Scientist: The target is a TRAM domain-containing protein from a Candidatus Rokubacteria bacterium.

Target sequence: MGTEAVHREGHVPARAITGRSRRLRALGHRKNLAFRQRLLGTAQEVLVLGTRDRVTGRLTGLTGNYVDVTFDGPDTLIGRLAMVRITAVHAKATDGERMP

Starting minibinder sequence: MEEEFEEMARDFRELAEDLADIAQDPIDIVEILVDEVREDLKEEEGIEEFAEELEEALKDVVREGERAGLSKEEIIERVLERMEELMREFLARQ

Predicted structure:
């Protein structure tokens, strides 16, 4: 009797997710957060992307290691390189301040 | 069934403990945990509504613990306990 029969009983967790995938994603979260934390306080050159954050209205810049950094700045920076200092690291965001 | 839940709960505990060494704010750990619950249970009916409720509930645990002066480690333990409780209730309804 396969997974389909157990599925019909309604109390079986979805079998599409394996423990291996969960553990690989967990490792990814740890590595990503640790990497971004090491950037805290540093100056990073970013390529300023063309779309502002919908919630905050801030610009997003992409570092050479593909970290998205959110910061306040004018639209004239879009498509250009800017220097930002990393000021905070969160679960799903990395904040910066545009340097002078 | 119960074995799989216990494995998942253990994995989430390990994730939270690993992140505690890095993250300064337990709120960030909660957000990552909830994203993982969304992914693990993405095939379950009502998962988006549950994930929103879970996130709010776990953030409340953090805020209450901070108000009570608990350590980050104590707060994370309460988060994990509450998360397991709510996940069991959700899965029991499926």
């Amino acid at each position: 009797m396969g997974t389909e029969a157990v599925h019909r009983e309604g109390h079986v967790p979805a079998r599409a997710i394996t423990g291996r995938s969960r553990r690989l994603r967990a490792l990814g979260h740890r590595k990503n957060l640790a990497f971004r934390q090491r950037l805290l306080g540093t100056a990073q050159e970013v390529l300023v992307l063309g779309t502002r954050d919908r919630v905050t209205g801030r610009l997003t810049g992409l570092t050479g290691n593909y970290v998205d950094v959110t910061f306040d700045g004018p639209d004239t920076l879009i498509g250009r390189l800017a220097m930002v200092r990393i000021t905070a690291v969160h679960a799903k965001a990395t904040d910066g301040e545009r340097m002078p | 069934m119960e074995e799989e839940f216990e494995e998942m709960a253990r994995d989430f505990r390990e994730l939270a403990e690993d992140l505690a060494d890095i993250a300064q704010d337990p709120i960030d750990i909660v957000e990552i945990l909830v994203d993982e619950v969304r992914e693990d249970l993405k095939e379950e009916e009502g998962i988006e509504e549950f994930a929103e409720e879970l996130e709010e509930a776990l953030k409340d645990v953090v805020r209450e613990g901070e108000r009570a002066g608990l350590s980050k480690e104590e707060i994370i333990e309460r988060v994990l306990e509450r998360m397991e409780e709510l996940m069991r209730e959700f899965l029991a309804r499926q």

All structures and rankings here are computed predictions, with no measured affinities behind them.

How does a mutant with Ile22Trp and Asp28Ser fare?

Colleague: It ranks far lower than the parent sequence. The binder's Ile22, on its first helix, lies against the target's Arg30, Leu33, Ala34 and Gln37. Its Asp28, on the second helix, rests against the target's His90 and Ala91 and hydrogen-bonds to the Ala91 backbone. The mutant has no reliable placement. Tryptophan may be too bulky, or serine too short.

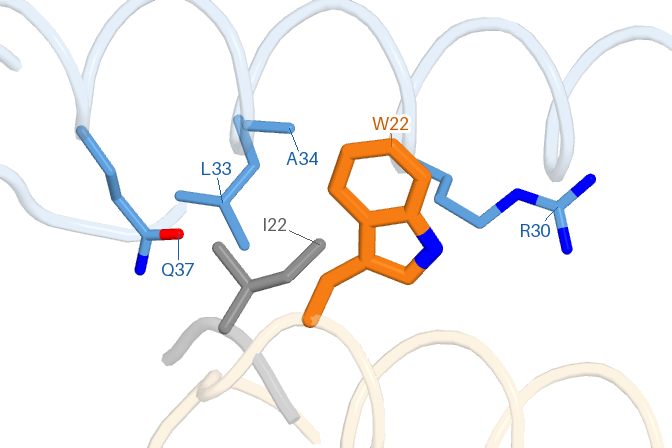
Ile22Trp beside the target's Arg30, Leu33, Ala34 and Gln37, with the old side chain gray, the new one orange and target residues blue. In every panel, a dashed line is a polar contact in that particular model; the discussion ignores those that don't recur across predictions.

Scientist: What about Ala23Met with Asp28Ile?

Colleague: That also ranks much lower. The binder's Ala23 sits in a loop and only grazes the target's Leu33 and Gln37. Methionine needs more room, and isoleucine's side chain cannot make the hydrogen bond that Asp28 does. Either could matter, but the modelled complex is too uncertain to tell.

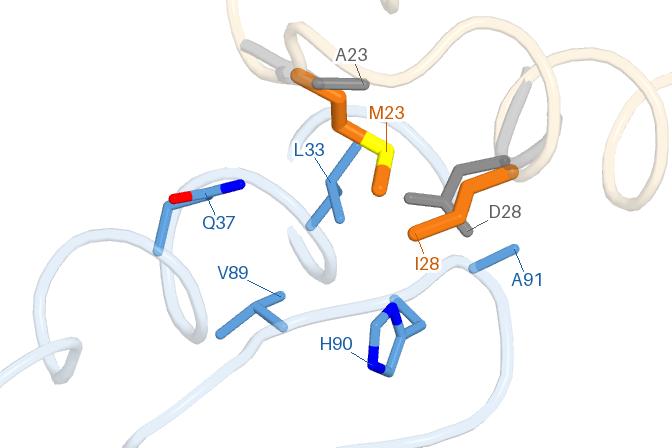
Asp28Ile and Ala23Met laid onto the parent's pose, near the target's Leu33, Gln37, Val89, His90 and Ala91.

Scientist: And Asp28Gln together with Ile32Tyr?

Colleague: The mutant ranks far below the parent sequence. Gln28 trades the aspartate's contacts for a hydrogen bond to the target's Val89 backbone. Tyr32, on the second helix, keeps isoleucine's contacts with the target's His29 and Ala91, reaches Leu33, and hydrogen-bonds to Arg36 and the Ala91 backbone. Elsewhere the binder gains contacts with Arg30 and Ala91, while its Ile22 loses Gln37. These contacts don't readily explain the drop, so added bonds alone are a poor guide.

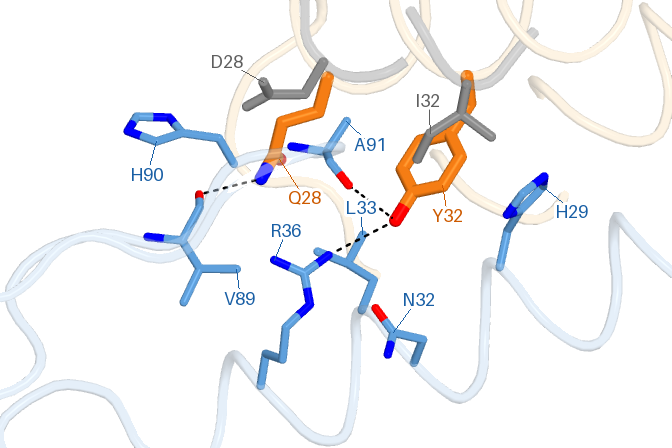
Ile32Tyr and Asp28Gln among the target's His29, Leu33, Arg36, Val89, His90 and Ala91.

Scientist: What do Met8Ala and Asp18Arg do on the first helix?

Colleague: They rank much lower. In the parent sequence, Met8 leans on the target's Arg22 and Asp18 on its Arg30. The mutant's position is unresolved, but alanine removes most of a packing side chain, and Arg18 would set one positive charge beside another.

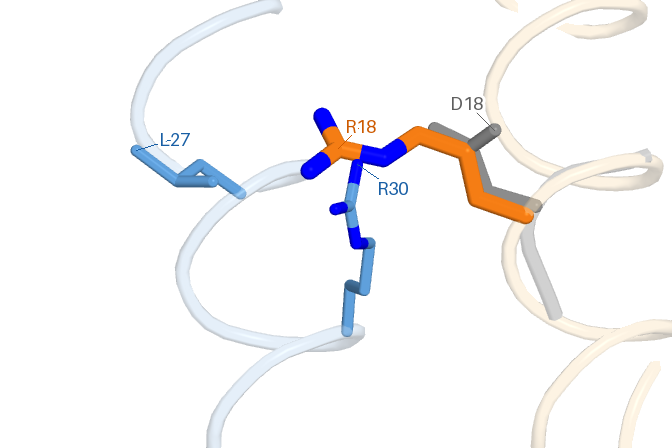
Asp18Arg laid onto the parent's pose, near the target's Leu27 and Arg30.

Scientist: Suppose we combine Asp11Trp and Asp28Leu.

Colleague: The ranking falls a long way. The binder's Asp11, on the first helix, forms salt bridges with the target's Arg22 and Arg23. Tryptophan cannot replace that charge, nor can leucine replace Asp28's hydrogen bond. Those losses may be why no dependable complex emerges.

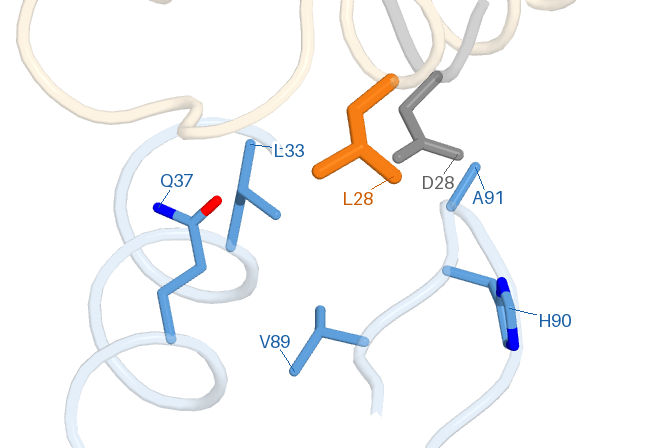
Asp28Leu near the target's Leu33, Gln37, Val89, His90 and Ala91.

Scientist: How about Asp11Glu with Glu36Arg?

Colleague: Far lower than the parent sequence. The binder's Glu36, on the second helix, makes a salt bridge with the target's Arg25 and a hydrogen bond to His29. Arginine there would probably be repelled. Glu11 keeps its charge but is one carbon longer, and with no trustworthy placement I can't separate the two effects.

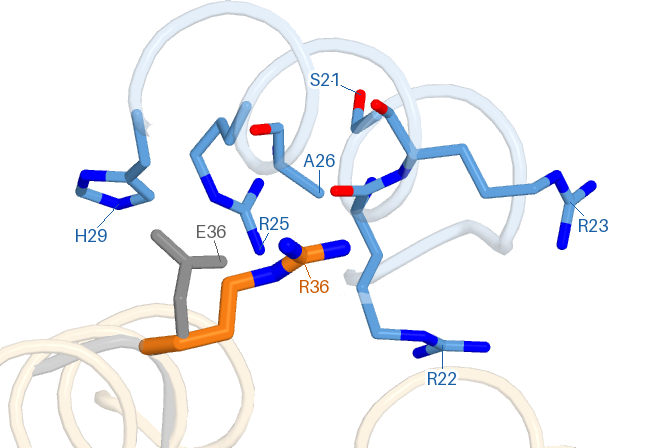
Glu36Arg laid onto the parent's pose, near the target's Arg22, Arg25, Ala26 and His29.

Scientist: Where does Ala23Gln with Asp28Ser land?

Colleague: It ranks much lower, with no settled binding position. Glutamine enlarges a loop residue at the edge of the target's Leu33 and Gln37, while serine may not reach the Ala91 backbone. Every Asp28 replacement so far accompanies a large drop, which suggests the aspartate matters, although each comes with a second edit.

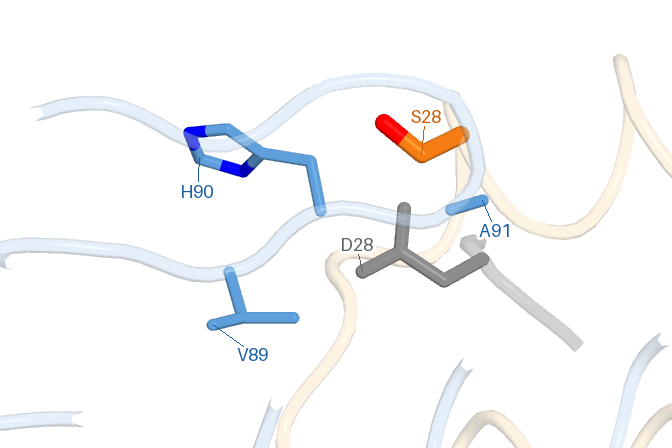
Asp28Ser beside the target's Val89, His90 and Ala91.

Scientist: And Asp11Glu paired with Ala92Leu?

Colleague: This one ranks far lower too, and cannot be placed with confidence. The binder's Ala92, on its fourth helix, has no lasting contact with the target, so suspicion falls on Glu11. Bridging the target's Arg22 and Arg23 may require aspartate's shorter reach, though leucine could also disturb the binder itself.

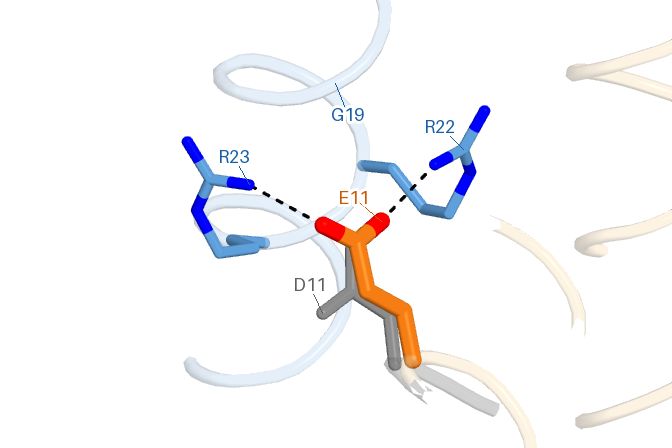
Asp11Glu beside the target's Gly19, Arg22 and Arg23.

Scientist: What happens with Gln24Ser and Glu36Met?

Colleague: The mutant ranks higher and becomes the parent sequence. The binder's Gln24, in a loop, only brushes the target's Gln37, and serine makes no regular contact. Met36 gives up the salt bridge to the target's Arg25 and the hydrogen bond to His29, but still lies against both and adds Arg22 and Ala26. The binder's Leu19 also meets the target's Arg30. Arginine has a hydrocarbon stem beneath its charged tip, so a flexible, nonpolar side chain plausibly suits this patch. Ser24 may contribute as well.

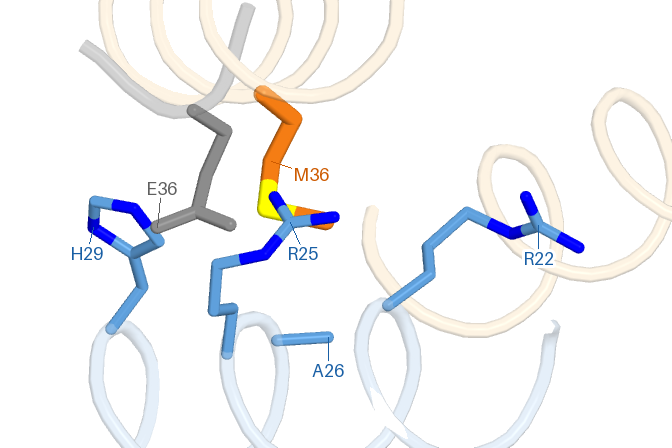
Glu36Met among the target's Arg22, Arg25, Ala26 and His29.

Scientist: From that parent sequence, what do Asp35Glu and Asp40Glu give?

Colleague: A much lower ranking. On the binder's second helix, Asp35 forms a salt bridge with the target's Lys92, and Asp40 with Arg22 and Arg25. Both edits keep the charge, yet the prediction no longer settles on a complex. Side-chain length may matter at one or both positions.

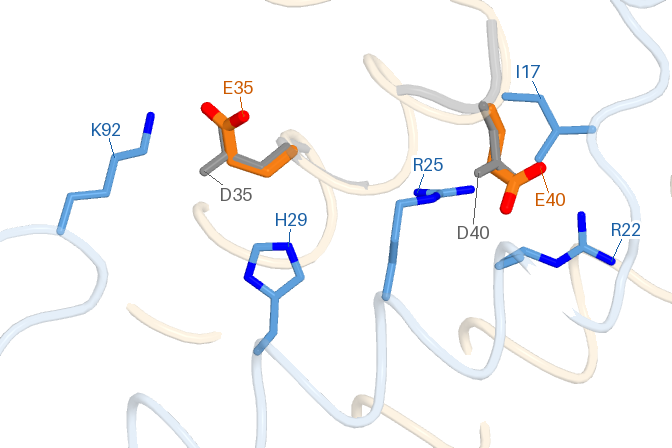
Asp40Glu and Asp35Glu laid onto the parent's pose, near the target's Arg22, Arg25, His29 and Lys92.

Scientist: How does Met8Leu with Glu39Ala compare?

Colleague: It ranks far beneath the parent sequence. Met8 rests against the target's Arg22, and Glu39, on the second helix, against Arg25. Leucine and alanine hardly reach those residues, and the binder shifts on the target. The longer side chains may help hold it in place.

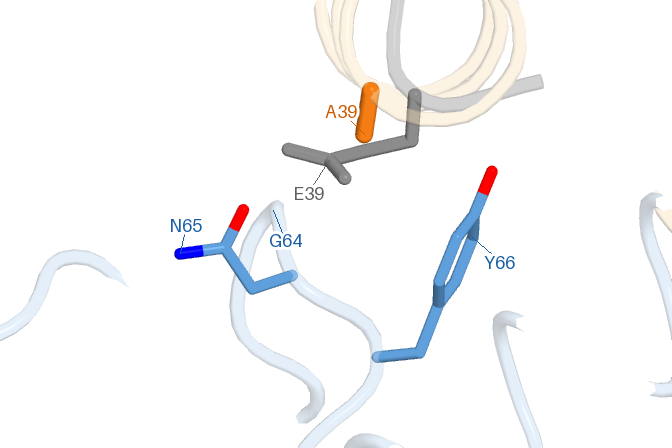
Glu39Ala with the old binder laid onto the new pose, showing the target's Gly64, Asn65 and Tyr66.

Scientist: What about Glu39Leu and Glu43Asp?

Colleague: That pair ranks much lower, and its placement is unreliable. The binder's Glu43 is in a loop with no consistent target contact. Leucine at 39 keeps some bulk but removes a negative charge near the target's Arg25. Since alanine does the same, the charge may be useful even without a salt bridge, though neither edit is tested alone.

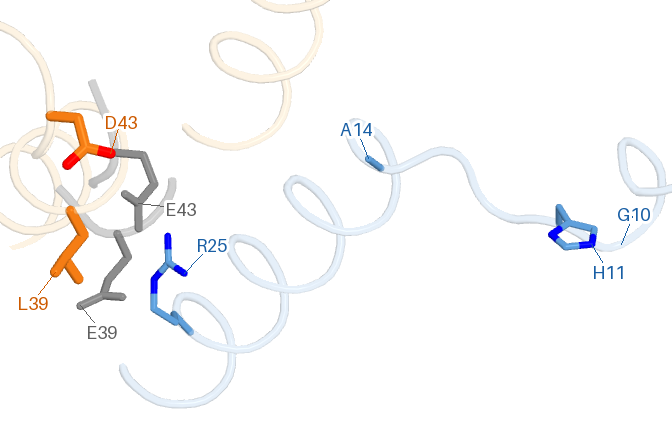
Glu39Leu and Glu43Asp with the target's Gly10, His11, Ala14 and Arg25.

Scientist: Take Met36Glu together with Glu44Thr.

Colleague: The mutant ranks lower. Glu36 recovers its salt bridge to the target's Arg25 and its hydrogen bond to His29, but loses methionine's contacts with Arg22 and Ala26. The binder shifts: its Leu19 leaves the target's Arg30, and its Arg38 moves away from the like-charged Lys92. Binder position 44, in a loop, has no stable contact either way. Because Ser24 is still present, this supports Met36 as the source of the earlier gain, although Thr44 clouds the comparison.

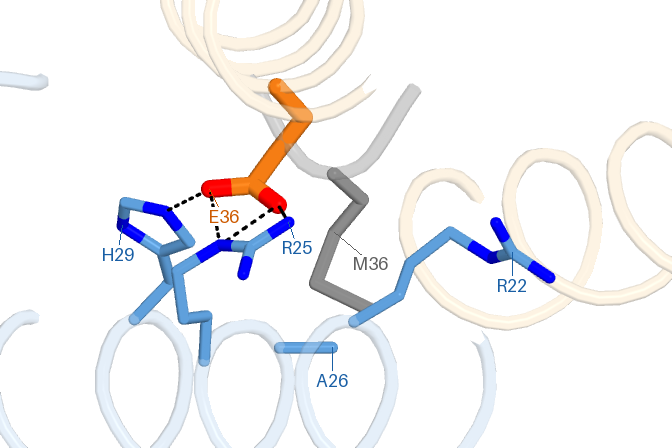
Met36Glu among the target's Arg22, Arg25, Ala26 and His29.

Scientist: And Glu31Lys with Asp40Glu?

Colleague: The ranking drops sharply, with no convincing complex. The binder's Glu31, on the second helix, touches the target's Ala91, and lysine would bring positive charge near the neighbouring Lys92. Glu40 again lengthens the acid facing the target's Arg22 and Arg25. Either could be responsible.

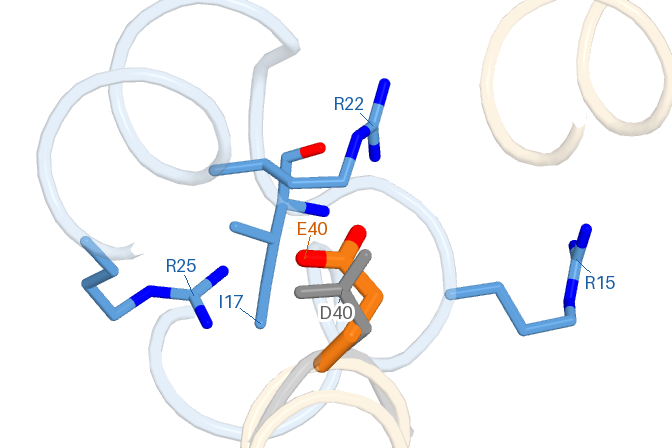
Asp40Glu laid onto the parent's pose, near the target's Arg15, Ile17, Arg22 and Arg25.

Scientist: What comes of Ala9Lys and Phe12Tyr?

Colleague: They rank higher, and both carry forward into the new parent sequence. On the first helix, position 9 stays clear of the target, while Tyr12 lies against the target's Arg22 just as phenylalanine does. An aromatic ring generally suits arginine's flat, charged end. The binder's Glu3 gains a salt bridge to the target's Arg15, while Glu7 loses its bridge to Arg23 and Asp40 its bridge to Arg22. That exchange doesn't clearly explain the gain, and neither edit can take sole credit.

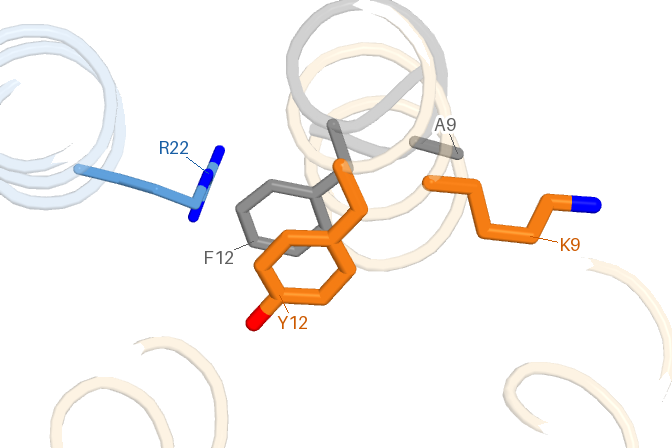
Phe12Tyr and Ala9Lys, with the target's Arg22.

Scientist: How does that parent sequence take Met1Leu and Ile22Met?

Colleague: The mutant ranks far lower. At the binder's tip, Leu1 loses methionine's faint contact with the target's Arg15. Met22 keeps the target's Leu33 and Ala34 and makes a backbone hydrogen bond with Gln37, but no longer nestles against Arg30 or Gln37. Elsewhere, Asp40 regains its bridge to the target's Arg22, but Glu3 loses Arg15, Glu31 loses Ala91 and Met36 loses His29. Isoleucine's compact, branched shape may help seat the whole interface.

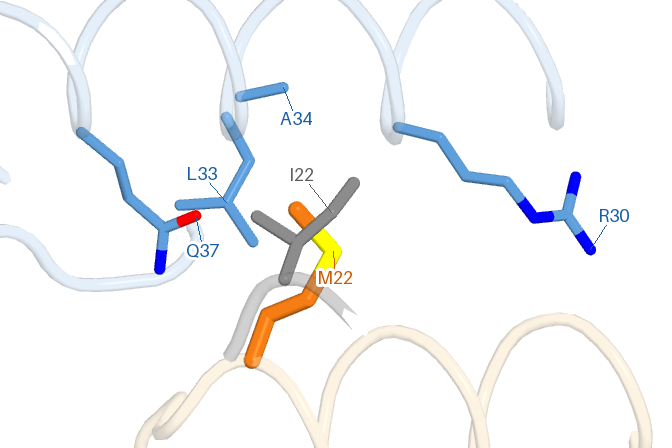
Ile22Met beside the target's Arg30, Leu33, Ala34 and Gln37.

Scientist: And Asp11Asn with Ile22Tyr?

Colleague: Much lower than the parent sequence, with the binder's position left uncertain. Asparagine has aspartate's size but lacks the charge for salt bridges to the target's Arg22 and Arg23. Tyrosine, like tryptophan, may fit poorly on the patch around the target's Leu33 and Ala34.

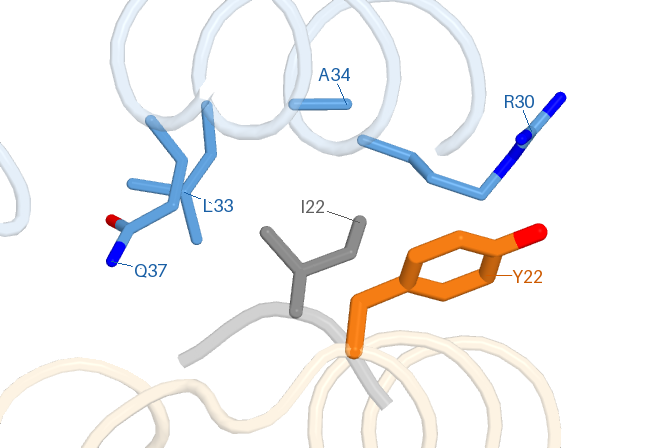
Ile22Tyr laid onto the parent's pose, beside the target's Arg30, Leu33, Ala34 and Gln37.

Scientist: Which design is best overall?

Colleague: The one carrying Ala9Lys, Phe12Tyr, Gln24Ser and Glu36Met. It ranks far higher than the start, and its interface is predicted with confidence.

Its sequence is: MEEEFEEMKRDYRELAEDLADIASDPIDIVEILVDMVREDLKEEEGIEEFAEELEEALKDVVREGERAGLSKEEIIERVLERMEELMREFLARQ

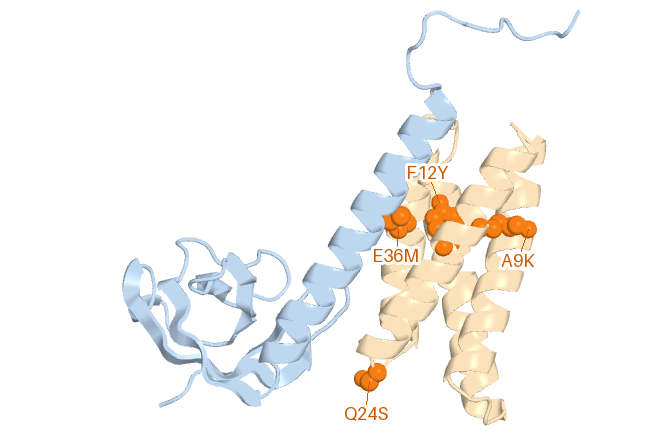
The final complex, with the target pale blue, the binder pale orange and side chains that differ from the start as orange spheres.

Scientist: So what does this target want from a binder?

Colleague: The predictions favor acids facing its arginine-rich helix, with nonpolar packing between them. On the binder, that means Asp11 at the target's Arg22 and Arg23, Asp40 and Glu39 at Arg25, Asp18 at Arg30, and Glu3 and Glu4 at Arg15. Met8 and aromatic Tyr12 cover the target's Arg22, Leu15 meets Ala26, and Leu19 meets Arg30. Flexible Met36 spans Arg22, Arg25, Ala26 and His29, while branched Ile22 sits against Leu33 and Ala34. At the target's loop, they favor Asp28 bonded to the Ala91 backbone, Glu31 and Ile32 against Ala91, and Asp35 paired with Lys92.

They disfavor positive charge at binder positions 18, 31 and 36, aromatics or methionine at 22, replacing Asp11 or Asp28, removing the acid at 39, and lengthening the interface aspartates to glutamate. Since all the edits come in pairs, each single-position preference remains an inference.